The target was a DUF4160 domain-containing protein from Bacteroidota, or possibly one domain of it.

Target sequence: MAPLLENKNGVRIEIYGREHLPVHIHAKYGEYEALVNIRTGEVFEGSLPSKKLRIVQDWLDEGNRRELIEKNFYELNPRLALKEVEPEVEQDETKENDN

Starting minibinder sequence: NELERKIKRFARKLRGLRKELEKHLKNGWKIKEMYFTVEKLKSGENRIVVVIIFEDKNGEEITLGVSYIGSFEDAYEVVKREAKKFVERLNKMQ

All structures and binding outcomes described here were computed, and none was measured.

After R5Y, the predicted affinity for the target was about the same. Arg5, in the binder's first helix, had no steady target contact, and the tyrosine only grazed target Asp92, apparently too lightly to matter. The starting sequence remained the working design.

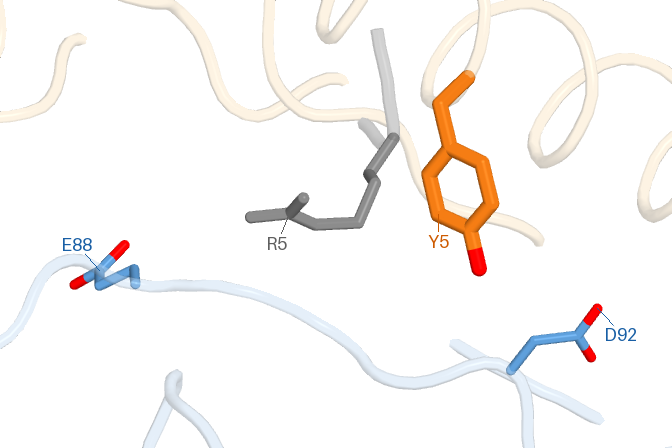
R5Y near target Glu88 and Asp92, with the old side chain gray, the new one orange and target residues blue. Only one of the repeated predictions is pictured each time, with dashes for its possible hydrogen bonds; a bond that most other predictions lack is treated as absent in the text.

Bearing the R9K substitution, the binder was predicted to bind with essentially unchanged strength. Neither basic side chain engaged the target from this first-helix position. The pose shifted and contacts formed elsewhere with target Glu42 and Glu86, but without evident benefit, and the edit was dropped.

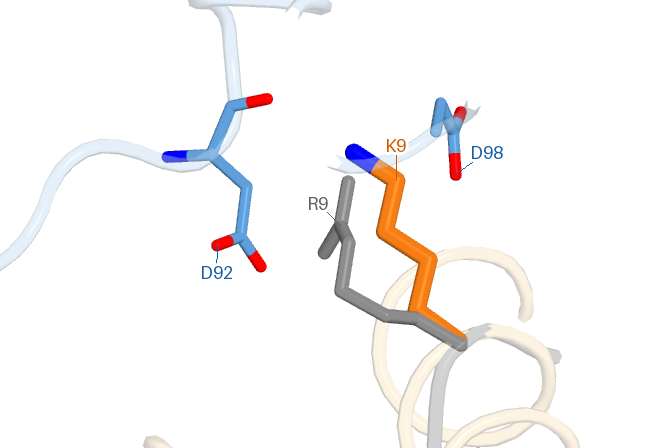
R9K near target Asp92 and Asp98, with the old binder overlaid on the new pose.

As a result of T63S, modelled affinity held. Thr63, in the binder's third strand, paired through its backbone with target Leu48, hydrogen-bonded to Ser50 and rested against Val43 and Leu53. Serine, a methyl group smaller, kept both bonds but lost the nonpolar contacts as the pose shifted. That packing seemed dispensable, though the mutant offered no reason to replace threonine.

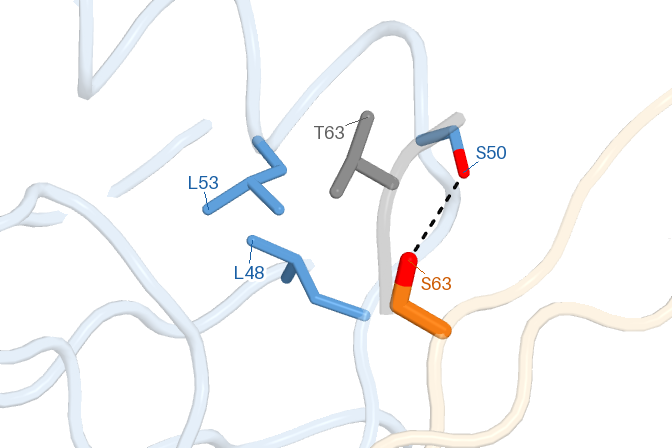
T63S with target Leu48, Ser50 and Leu53, the old binder overlaid on the new pose.

After R5E, R47Y and T63I together, computed affinity was about the same. Binder Glu5 made no steady contact. In the second strand, Tyr47 stayed against target Pro22 but lacked the arginine's salt bridge to Glu86 and hydrogen bond to the Leu21 backbone. Binder Ile63 lost the hydroxyl bond to target Ser50 yet still paired with Leu48. Since serine had also preserved that pairing, the backbone probably mattered most here. None of these edits was kept.

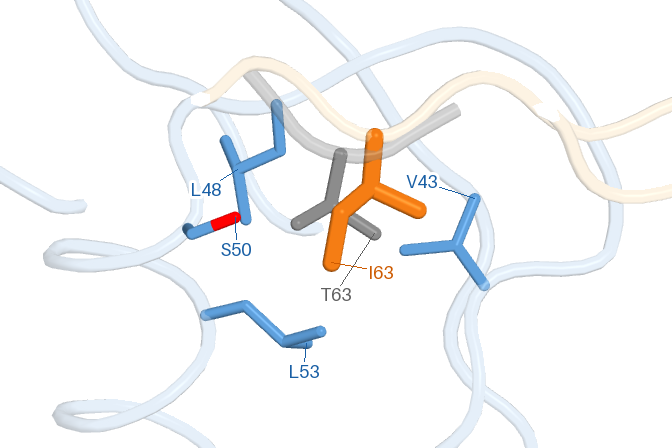
T63I with target Val43, Leu48, Ser50 and Leu53.

Bearing R89H, the binder was expected to bind about as strongly as before. Neither residue at this second-helix position had a steady target partner, although the pose moved. Arginine stayed.

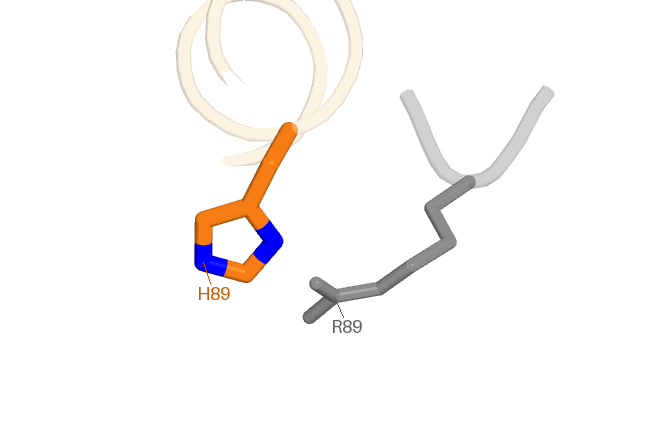
R89H, with the old binder overlaid on the new pose and no target residue close enough to draw.

With E39D, predicted affinity held. Shortening this acidic side chain in the binder's first strand preserved its charge and removed only a faint contact with target Asn37. The working design was unchanged.

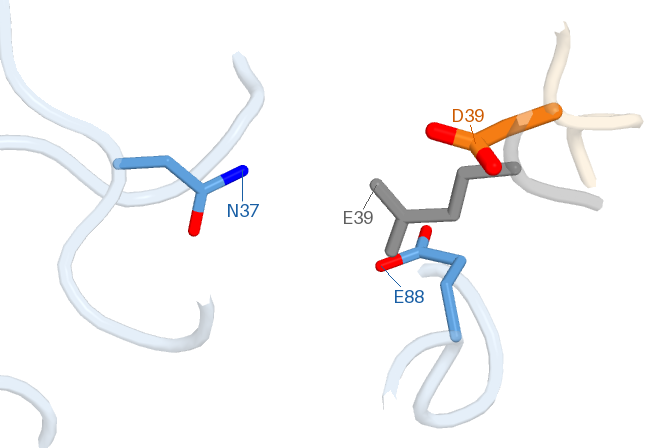
E39D near target Asn37 and Glu88.

After G65K, modelled affinity was far lower. Gly65, in the binder's third strand, had paired through its backbone with target Gly46, whereas the mutant could not be placed on the target with confidence. The close approach of the two chains probably left no room for lysine's long, charged side chain. Glycine was retained.

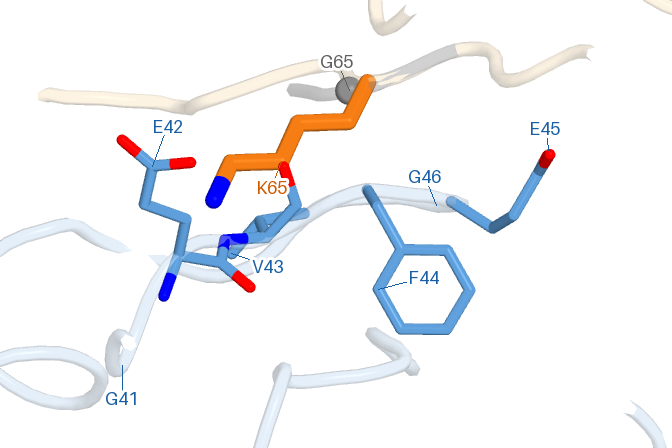
G65K overlaid on the earlier design's pose, beside target residues Gly41 to Gly46.

Bearing L3M, the binder was predicted to bind the target more strongly. Neither leucine nor the more flexible methionine made steady target contact from the start of the first helix. Binder Val49 gained a contact with target Glu42, so the effect may have been indirect, but the contacts gave no clear explanation. This mutant became the working design.

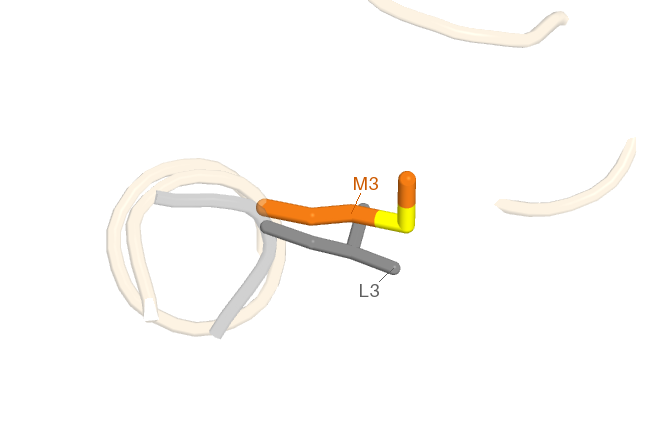
L3M, with the old binder overlaid on the new pose and no target residue within drawing range.

As a result of K42P, T63P and G65S, computed affinity fell sharply. In a binder loop, Pro42 exchanged the lysine's contacts with target Glu86 and Glu88 for one with Val85. Binder Pro63, lacking an amide hydrogen, lost the bonds to target Leu48 and Ser50 and made a backbone bond to Ser47 instead. Binder Ser65 still paired with target Gly46 while pressing against Val43, Phe44 and Glu45, and the pose shifted. Disrupted strand pairing was a plausible cause, but no single edit could be blamed. All were discarded.

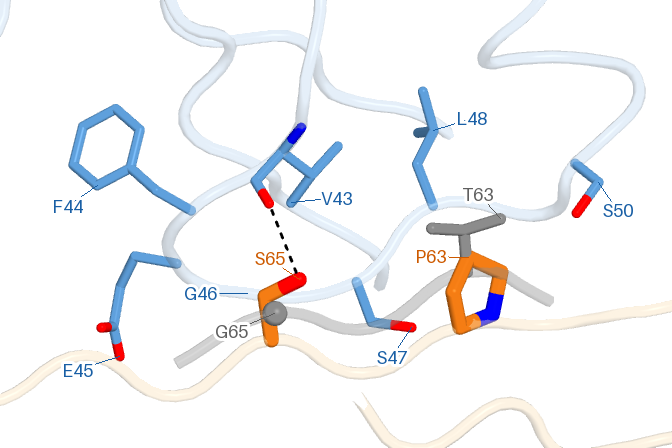
T63P and G65S along target residues Val43 to Leu48 and Ser50.

After E39S, the predicted affinity was lower. Neither side chain at this first-strand position had a steady target contact, leaving the loss unexplained by the interface. As aspartate had been tolerated, the negative charge may have served the binder indirectly. Glutamate stayed.

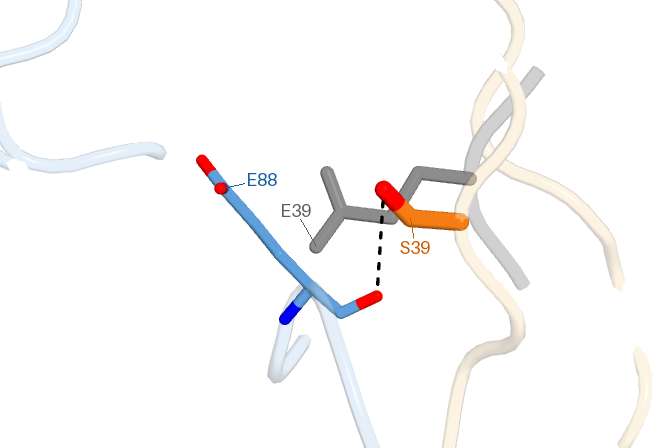
E39S near target Glu88.

Bearing L64P, the binder was predicted to bind much less strongly. Binder Leu64 had lain against target Ser47, and the mutant gave no reliable bound structure. Proline restricts the backbone and cannot donate a hydrogen bond, so it probably distorted the third strand between the pairing residues Thr63 and Gly65. The edit was rejected.

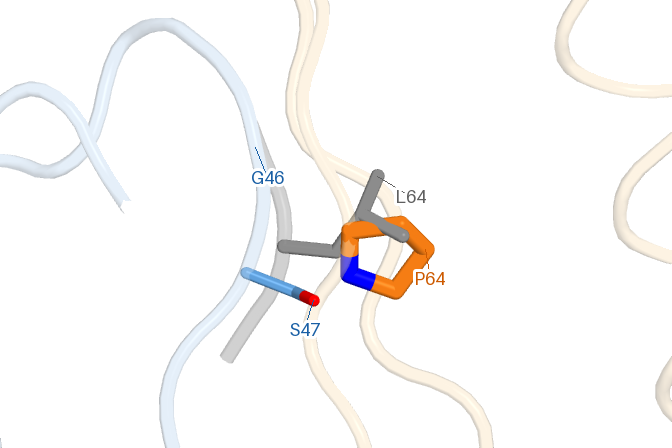
L64P overlaid on the earlier design's pose, beside target Gly46 and Ser47.

As a result of Y68H, modelled affinity increased. Neither ring at this third-strand position steadily touched the target, but the pose shifted. In the binder's second helix, Phe86 settled against target Ser47 and Arg89 bonded to the Glu31 backbone. Meanwhile, losses included the salt bridge from binder Lys13 to target Glu45. The gain may have come from this reseating, and Y68H joined L3M in the working design.

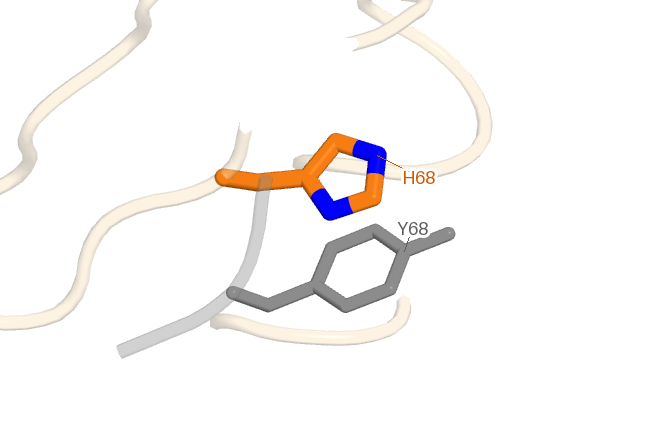
Y68H, with no target residue near enough to be shown.

After I7K, L64H and I69V, computed affinity was higher. In the binder's first helix, Lys7 replaced a marginal contact with target Glu90 with a salt bridge to Asp92, a natural match for this acidic stretch. Binder His64 hydrogen-bonded to the target Gly46 backbone, which leucine had only brushed, while position 69 remained out of contact. The pose also shifted, adding a backbone bond from binder Thr63 to target Ser50. The edits could not be credited separately, and all were carried forward.

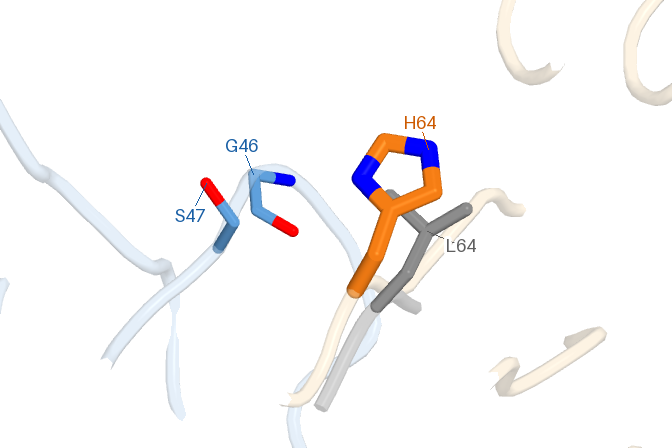
L64H with target Gly46 and Ser47.

Bearing F36H, the binder was expected to bind far less strongly. Phe36, in the binder's first strand, had both lain against target Thr94 and paired with its backbone. Histidine did neither, and the shifted pose also lost the bonds made by binder Lys7 and His64. The larger, nonpolar ring may have held this strand in position to pair with the target. Phenylalanine was retained.

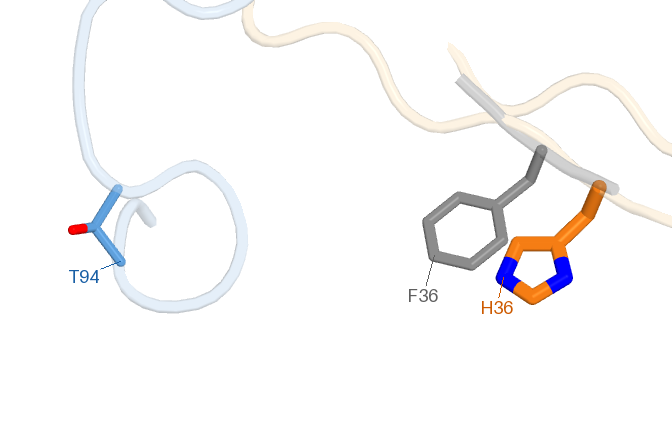
F36H beside target Thr94.

With R18K, predicted affinity held. Arg18, in the binder's first helix, had touched target Asn97, whereas lysine lay against Glu96 and formed a salt bridge with Asp98. Either basic residue seemed to suit this acidic region, and the edit was not adopted.

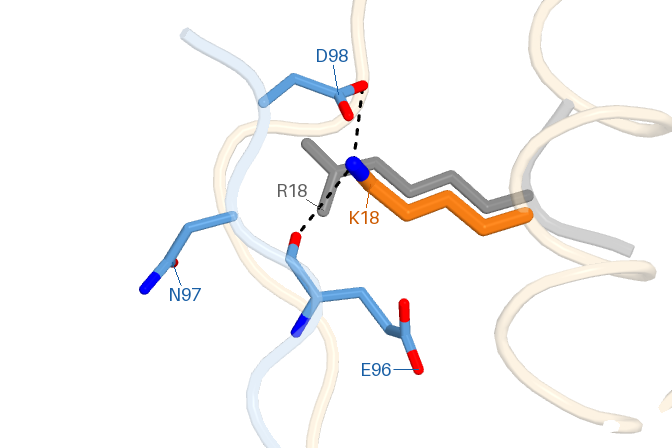
R18K with target Glu96, Asn97 and Asp98.

After K7I, Y35K and E60D, modelled affinity was about the same. Restoring binder Ile7 removed the salt bridge to target Asp92. In the first strand, Tyr35 had bonded to target Glu42 and contacted Glu93 and Lys95, while lysine merely skimmed Glu96 and Asn97. In the third strand, the shorter Asp60 lost the salt bridge to target Lys51. These side-chain interactions appeared inessential, which cautioned against crediting the earlier gain to Lys7 alone. The working design stood.

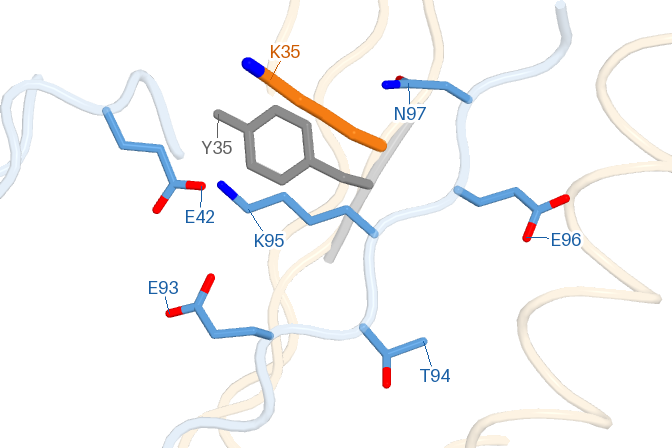
Y35K with target Glu42 and residues Glu93 to Asn97.

Bearing E22Q, V38N and S67D, the binder was predicted to bind with similar strength. Its first-helix position 22 remained out of contact, and first-strand Asn38 gained a backbone bond to target Glu90. In the third strand, Asp67 still paired with target Phe44 but lost the serine's side-chain bond to it and brought a negative charge near Glu45. Gain and loss may have cancelled, and the edits were not kept.

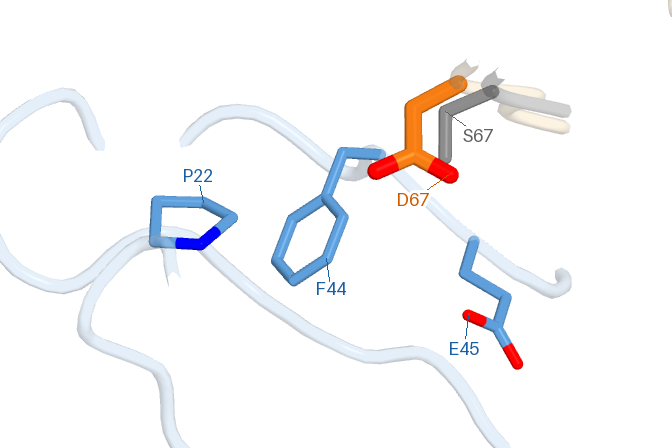
S67D with target Pro22, Phe44 and Glu45.

As a result of R89K, computed affinity showed little change. Lysine lost the second-helix arginine's bond to the target Glu31 backbone, while binder Lys7 gained a salt bridge to target Glu90. The lost bond was evidently minor or compensated for, and arginine stayed.

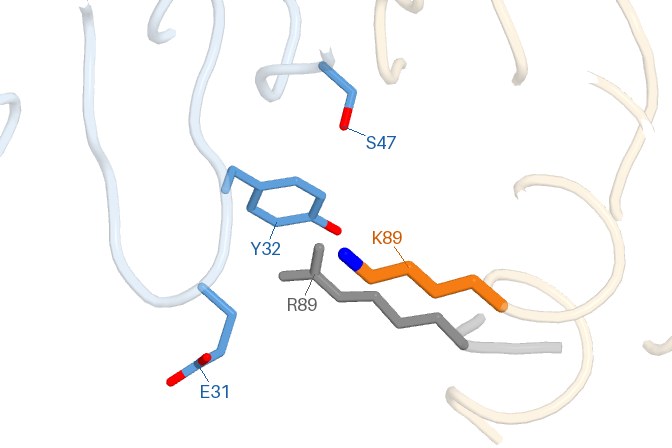
R89K near target Glu31, Tyr32 and Ser47.

After N58D, H64F and F86K, the predicted affinity was about the same. Binder loop position 58 had no steady contact either way. Binder Phe64 traded the histidine's bond to target Gly46 for packing against Ser47, while second-helix Lys86 replaced the phenylalanine's packing on Ser47 with a hydrogen bond. This patch seemed to accept polar and nonpolar partners in exchange, and the working design was retained.

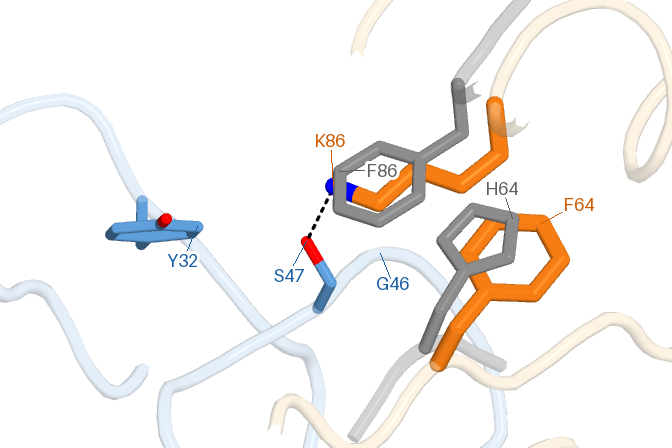
H64F and F86K with target Tyr32, Gly46 and Ser47.

The best design overall carried L3M, I7K, L64H, Y68H and I69V. It was predicted to bind far better than the starting design, with a confidently modelled interface.

Final sequence: NEMERKKKRFARKLRGLRKELEKHLKNGWKIKEMYFTVEKLKSGENRIVVVIIFEDKNGEEITHGVSHVGSFEDAYEVVKREAKKFVERLNKMQ

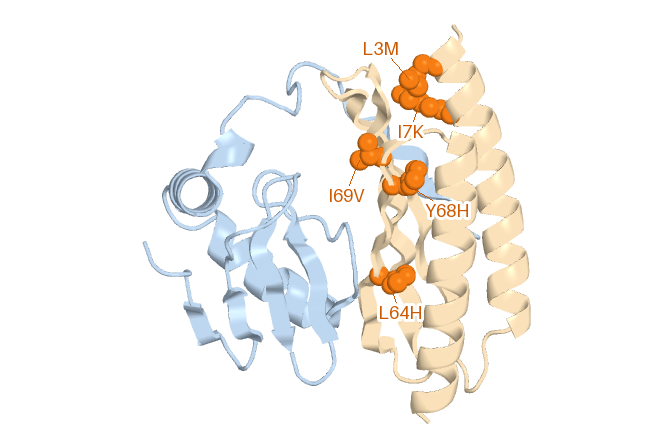
The final complex, with the target pale blue, the binder pale orange and side chains that differ from the start as orange spheres.

The predictions favored a binder that gripped this target through backbone pairing at two sites. In its third strand, Glu61, Thr63, Gly65 and Ser67 paired with target Ser50, Leu48, Gly46 and Phe44, respectively. In its first strand, Met34 and Phe36 paired with target Glu96 and Thr94. Glycine was favored at binder position 65 and phenylalanine at 36. Position 63 accepted threonine, serine or, alongside other edits, isoleucine, and position 64 was compatible with leucine, histidine or phenylalanine.

Basic residues on the binder's first helix complemented the target's acidic tail, although individual salt bridges appeared replaceable. The predictions also favored Met3, His68 and an acidic residue at position 39, none of which steadily touched the target. They argued against proline within the third strand, a long side chain at 65, histidine at 36 and serine at 39.